# Substitutions in a minibinder against a bacterial Rieske family ferredoxin

Target, a Rieske family ferredoxin: MNARLIDLCPATDWIDVCAVDDIDEEDVLRFDHAQRTYAIYRSADSAFFATDGLCSHEAIHLADGLVMDHVIECPKHNGRFDYRTGKALGAPVCVNLKTYPVRIEAGRVQLATEA

Starting design, a 94-residue helical minibinder: GFTEELDELDKRMEVYEELAAENDPELKEKYEQLQERYEQIKGEYILKNPKKIEKFYKSGGNFILFALFERFPEEAEEMLKILKEFAEKNGLKQ

The site spans several target strands and loops, where hydrophobic Leu66 and Met68 lie among acidic Glu26, Asp27, Asp64, Asp69 and Glu73, with basic Arg80 nearby. At the start, binder helix 1 meets Met68, Asp69 and Arg80, helix 2 covers Leu66, Met68 and Glu73, and helix 3 reaches Glu26, Asp27 and the stretch from Ala63 to Val67. All structures and outcomes here are computed, not measured in an assay.

## 1. Y38R

For the Y38R mutant, we'd expect binding to be stronger than the starting design's. Binder Tyr38, in helix 2, rests against target Arg80, whereas arginine forms a salt bridge with Glu73. That pairing apparently outweighs the cost of placing a positive charge near Arg80. Binder Tyr45 also gains contact with Leu66 and a hydrogen bond to the Val67 backbone. This mutant becomes the working design.

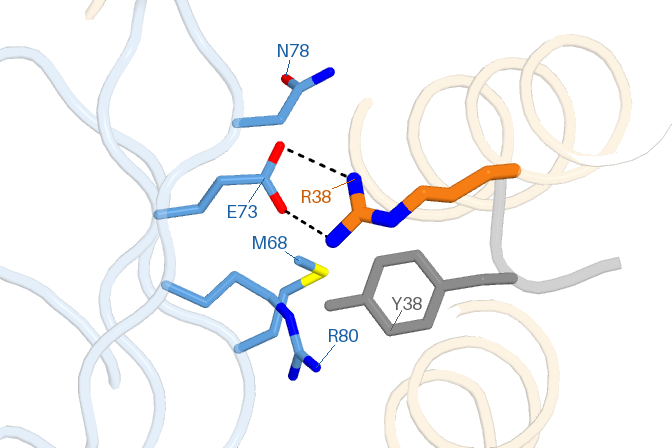
Y38R, with the old side chain in gray, the new one in orange, and target Met68, Glu73, Asn78 and Arg80 in blue. Throughout, dashed lines are the polar contacts of just the one model drawn; the description keeps to bonds found in a majority of the models.

## 2. E5R, L6I, K55H and F63Y

In silico, E5R, L6I, K55H and F63Y together should raise affinity for the target. In binder helix 1, position 5 makes no lasting contact either way, and Ile6 touches target Arg80 where leucine touches Met68. In helix 3, His55 replaces a salt bridge to Asp27 with a hydrogen bond and packing, keeping the bond to the Ala63 backbone. In helix 4, Tyr63 settles against Pro75 and Lys76, which phenylalanine only grazes. Closer packing may help, though no substitution is isolated. All four are kept.

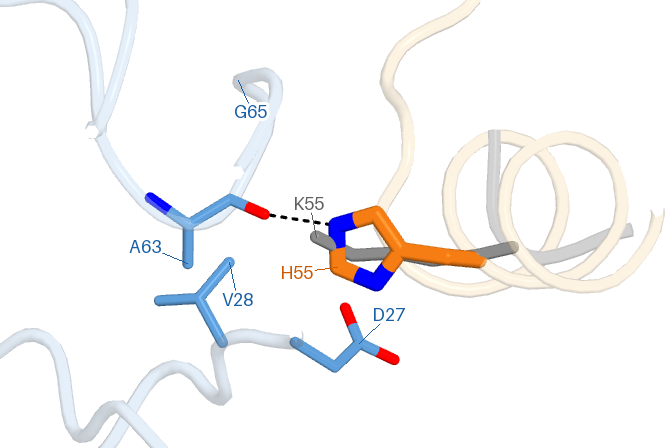
K55H with target Asp27, Val28, Ala63 and Gly65.

## 3. G60E and G61A

G60E with G61A is predicted to make the binder more potent at binding the target. Of these two binder loop glycines, only Gly61 even brushes target Asp64. Both new residues lie against it, and Ala61 also reaches Pro75. Glu60 hydrogen-bonds to Asp64 through its own backbone, so the benefit may come from a better-seated, less flexible loop rather than from the added charge. Binder Glu14, Lys51 and Ser59 gain contacts too. The pair joins the working design.

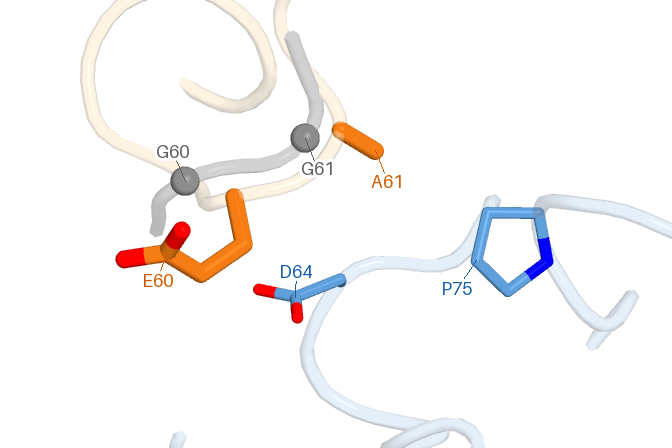
G60E and G61A beside target Asp64 and Pro75.

## 4. R38D and K52M

The R38D and K52M mutant is predicted to be strongly affinity-lowering. No reliable bound structure emerges. In the working design, Arg38 pairs with target Glu73, while Lys52 in helix 3 lies on Leu66 and hydrogen-bonds to the Glu26 and Val67 backbone. Aspartate would probably repel Glu73, and a methionine side chain cannot donate those bonds. Either could be responsible, and neither is kept.

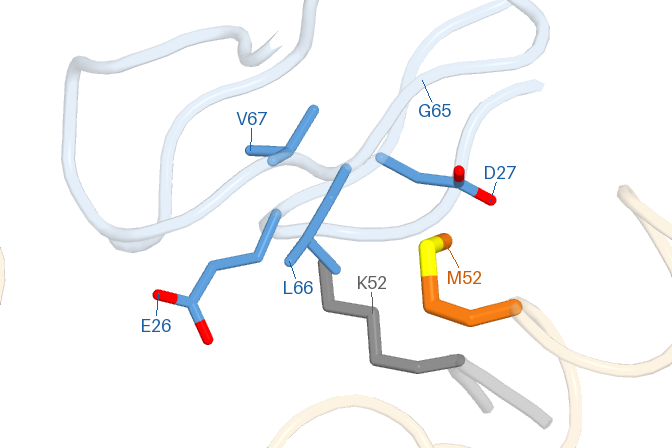
K52M with target Glu26, Asp27, Gly65, Leu66 and Val67.

## 5. K42R

For K42R, we'd expect binding to be far weaker than the working design's. Binder Lys42, in helix 2, touches target Leu66, pairs with Glu73 and hydrogen-bonds to Asn78. Arginine retains only the salt bridge. Positive charge alone seems insufficient here, perhaps because the broad guanidinium group fits less well than lysine's small tip. Lys42 stays.

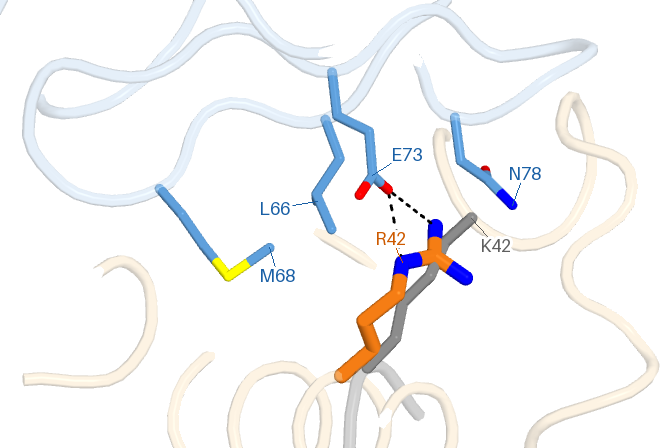
K42R among target Leu66, Met68, Glu73 and Asn78.

## 6. Y45M

In silico, Y45M should sharply lower affinity. Binder Tyr45, in helix 2, covers target Leu66 and Met68 and bonds to the Val67 backbone. Methionine reaches both hydrophobic residues but loses the bond, and the binder loop packs less against Asp64. A flexible chain may be a poor substitute for the broad, nonpolar face of a ring. The substitution is dropped.

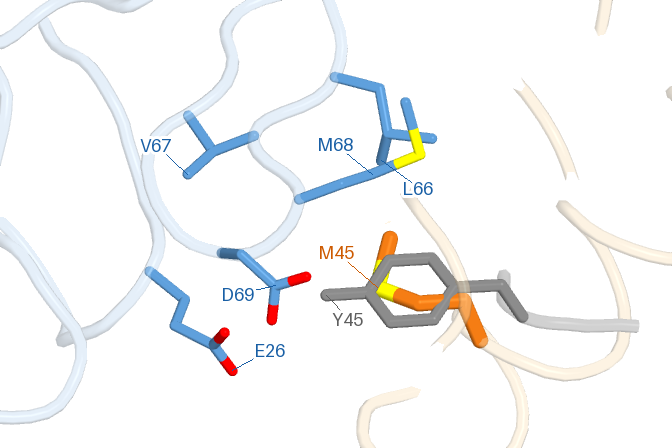
Y45M with target Glu26, Leu66, Val67, Met68 and Asp69.

## 7. F2Y, T3V, Y45F and F69L

As modelled, F2Y, T3V, Y45F and F69L render the binder more potent at binding. In helix 1, Val3 gives up threonine's hydrogen bond to target Asp69 but touches both Asp69 and Met68, and binder Ile6 shifts from Arg80 to Met68. Phe45 still covers Leu66 and Met68, so the tyrosine's bond to Val67 appears dispensable in this setting. Position 2 only skims Met68 with either ring, and binder position 69, in helix 4, has no lasting contact. A more hydrophobic surround for Met68 plausibly explains the joint gain. All four are carried forward.

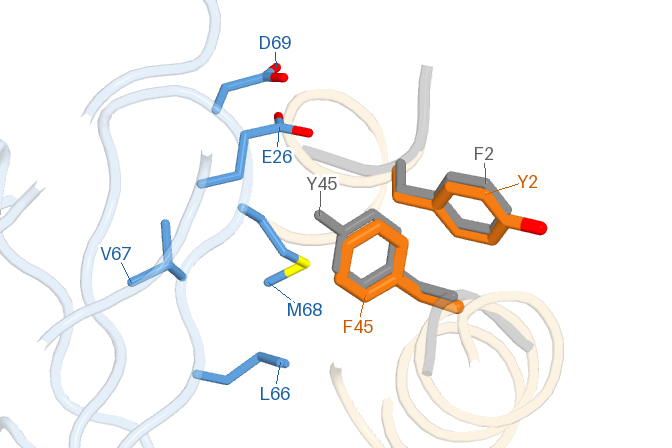
Y45F and F2Y with target Glu26, Leu66, Val67, Met68 and Asp69.

## 8. F56M

Mutant F56M is computed to be affinity-lowering. Binder Phe56, in helix 3, lies across target Gly65 and Leu66, while methionine makes only glancing contact with these and Asp64. Glycine leaves the backbone exposed, and a flat ring probably covers that surface better. The working design keeps Phe56.

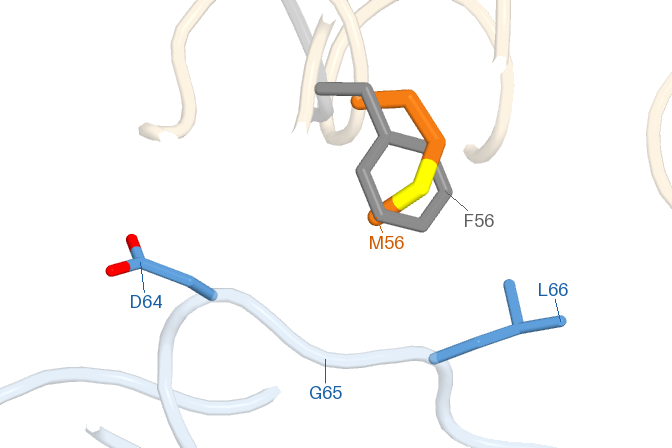
F56M beside target Asp64, Gly65 and Leu66.

## 9. R38E, K42N, F45I and S59K

With R38E, K42N, F45I and S59K, we'd expect much weaker binding than the working design's. The binder cannot be placed with confidence, so only the old contacts offer clues. The substitutions remove both positive partners of target Glu73, take the ring off Leu66 and Met68, and lengthen a loop residue that touches Asp64. The helix 2 changes are plausible causes, but their shares cannot be separated. None is adopted.

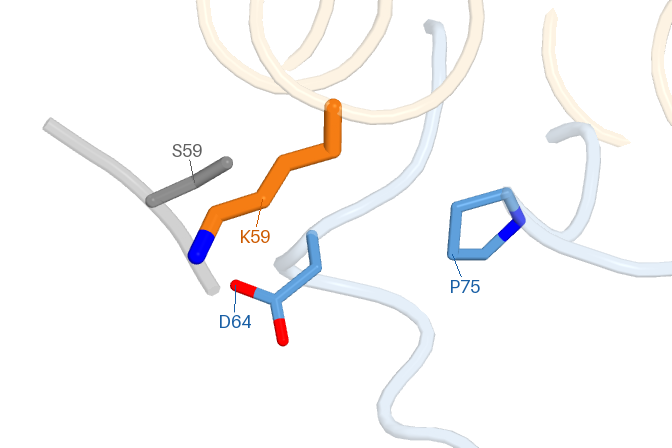
S59K laid onto the working design's pose, with target Asp64 and Pro75.

## 10. F56D

In silico, F56D should greatly reduce affinity. The ring's packing against target Gly65 and Leu66 disappears, and aspartate finds no stable partner. Binder Glu60 also loses its backbone bond to Asp64. A short, charged side chain seems ill suited to a nonpolar patch next to an acid, consistent with a larger loss than methionine causes. Phe56 remains.

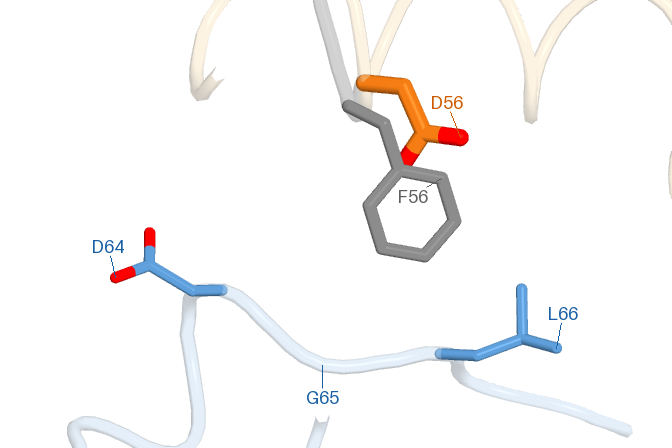
F56D beside target Asp64, Gly65 and Leu66.

## 11. V3E, D10Q, F56Y and E60S

V3E, D10Q, F56Y and E60S are predicted to leave the binder far less potent at binding. In helix 1, Glu3 leaves target Met68 and Asp69 for Val71 and a salt bridge with Arg80, while Gln10 loses aspartate's bridge to that arginine. Binder Tyr56 holds Leu66 but not Gly65. In the loop, Ser60 hydrogen-bonds to Asp64 in place of the earlier backbone bond and packing, and Ala61 leaves Pro75. The new salt bridge apparently cannot offset these scattered losses. The set is discarded.

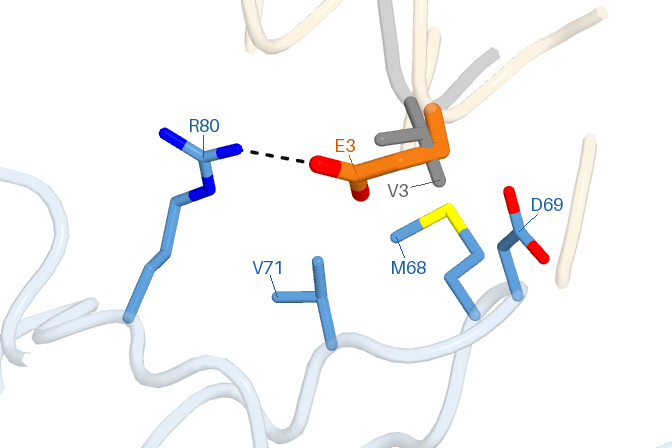
V3E with target Met68, Asp69, Val71 and Arg80.

## 12. V3S, F45Y, H55K and E60S

The prediction marks V3S, F45Y, H55K and E60S together as strongly affinity-lowering. Yet polar contacts are added: binder Ser3 bonds to target Asp69 and Arg80, Tyr45 regains the Val67 backbone, and Lys55 pairs with Asp27. Meanwhile the loop loosens. Ser60 bonds to Asp64, but positions 59 and 60 stop packing there and Ala61 loses Pro75. The looser loop and a polar residue beside Met68 may both matter, though the contacts do not clearly explain so large a drop. The working design is unchanged.

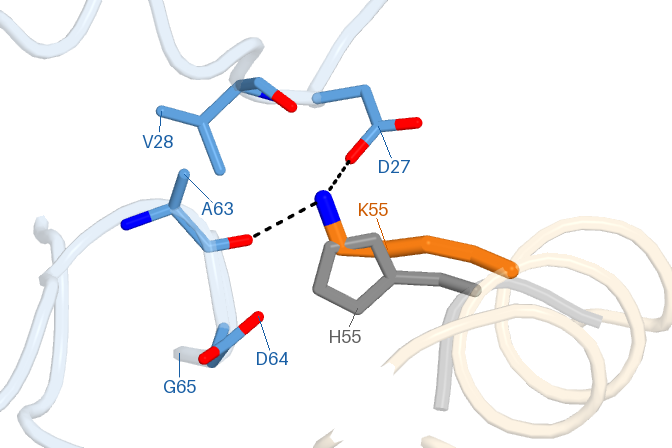
H55K with target Asp27, Val28, Ala63, Asp64 and Gly65.

## 13. E39A

For the E39A mutant, we'd expect binding to fall far below the working design's. Binder Glu39, in helix 2, only grazes target Asn78, and alanine has no persistent contact. That local difference does not explain the result. Binder Val3, Ile46 and Phe56 lose contact with Asp69, Leu66 and Gly65 respectively, which hints at an indirect effect on how the helices sit. Glu39 is retained.

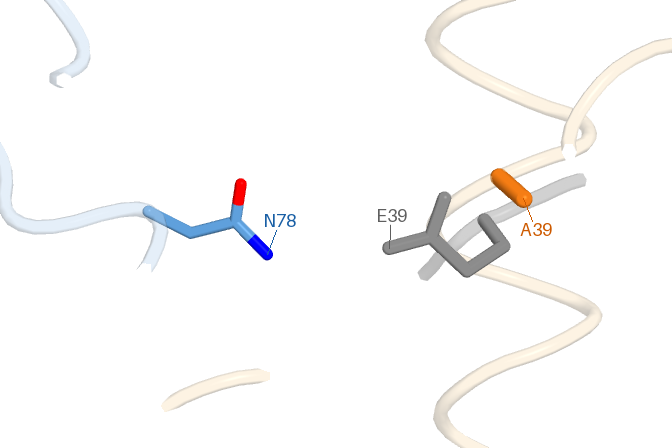
E39A near target Asn78.

## 14. I6W, F45I, Y63D and I64F

In silico, I6W, F45I, Y63D and I64F should lower affinity severely. No dependable complex is predicted. In the working design, Ile6 meets target Met68, Phe45 covers Leu66 and Met68, and helix 4 sets Ile64 against Pro75, with Tyr63 lightly touching Pro75 and Lys76. Larger residues at 6 and 64 could crowd the interface, Ile45 lacks the ring, and Asp63 adds negative charge near an acidic surface. The cause is unresolved, and all four are dropped.

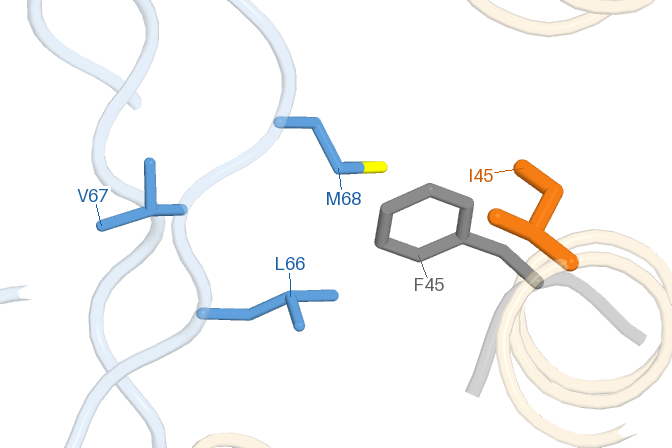
F45I laid onto the working design's pose, with target Leu66, Val67 and Met68.

## 15. D10N, E17D, K51E and A61M

D10N, E17D, K51E and A61M are expected to make the binder much less potent at binding. Its position on the target is uncertain. Asn10 removes a charge that pairs with target Arg80, Glu51 puts an acid where helix 3 touches Asp24, and Met61 adds bulk where alanine fits against Asp64 and Pro75. Any of these could hurt, while binder Glu17, in helix 1, has only a faint contact with Ala91 to lose. None is carried forward.

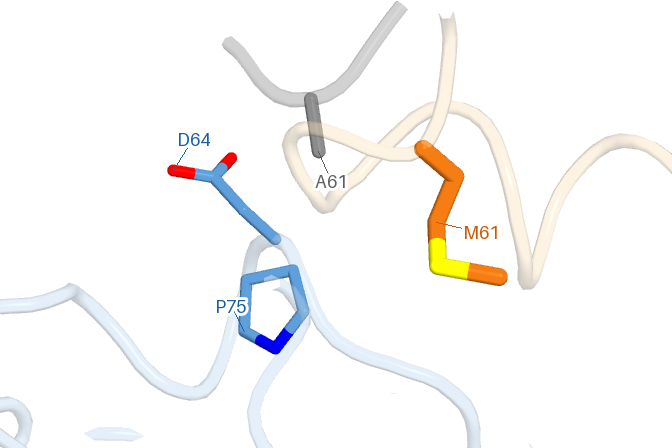
A61M laid onto the working design's pose, with target Asp64 and Pro75.

## 16. F45H

Mutant F45H is modelled as strongly affinity-lowering. This substitution alone leaves no trustworthy bound arrangement. Histidine is aromatic, but smaller and more polar than the phenylalanine covering target Leu66 and Met68. Together with the methionine result, this suggests that the position needs both a ring and a large hydrophobic surface. Phe45 stays.

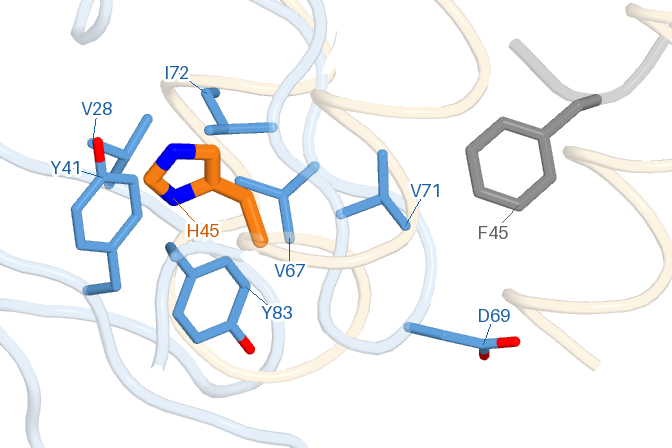
F45H with target Val28, Tyr41, Val67, Asp69, Val71, Ile72 and Tyr83.

## The final design

The best design is mutant 7, which is predicted to bind far better than the start, with a confidently modelled interface. It carries F2Y, T3V, E5R, L6I, Y38R, Y45F, K55H, G60E, G61A, F63Y and F69L.

Final sequence: GYVERIDELDKRMEVYEELAAENDPELKEKYEQLQERREQIKGEFILKNPKKIEHFYKSEANYILFALLERFPEEAEEMLKILKEFAEKNGLKQ

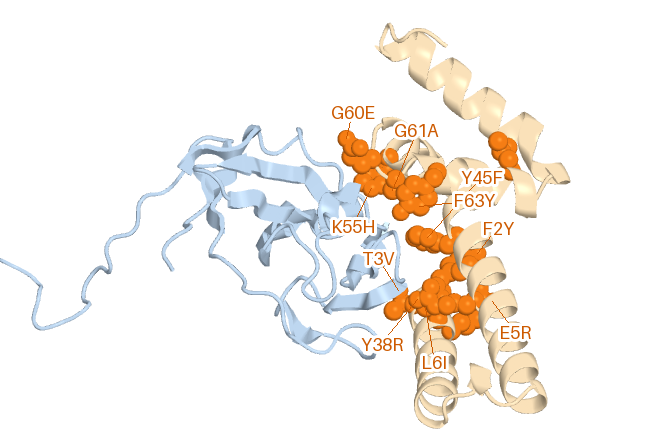
The final complex, with the target in pale blue, the binder in pale orange and side chains that differ from the start as orange spheres.

## What this target wants from a binder

The predictions favor hydrophobic cover over target Gly65, Leu66 and Met68. The binder supplies it with a six-membered aromatic ring at 45 and phenylalanine at 56, supported by Val3, Ile6 and Ile46.

Around that patch, they favor matched charges and backbone hydrogen bonds. Binder Arg38 and Lys42 pair with target Glu73, and binder Asp7 and Asp10 with Arg80. Lys52 and His55 bond to the target's backbone. The binder's Glu60–Ala61 loop sits against Asp64 and Pro75, with Ile64 also on Pro75. Of these, only positions 38 and 42 are tested singly.

The predictions disfavor methionine or histidine at binder position 45, methionine or aspartate at 56, arginine at 42, and alanine at the seemingly peripheral position 39. Acids at 38 or 51 and serine at 60 occur only in combinations predicted to bind much more weakly, so they warrant caution. Extra hydrogen bonds or salt bridges are not favored when they come with lost packing.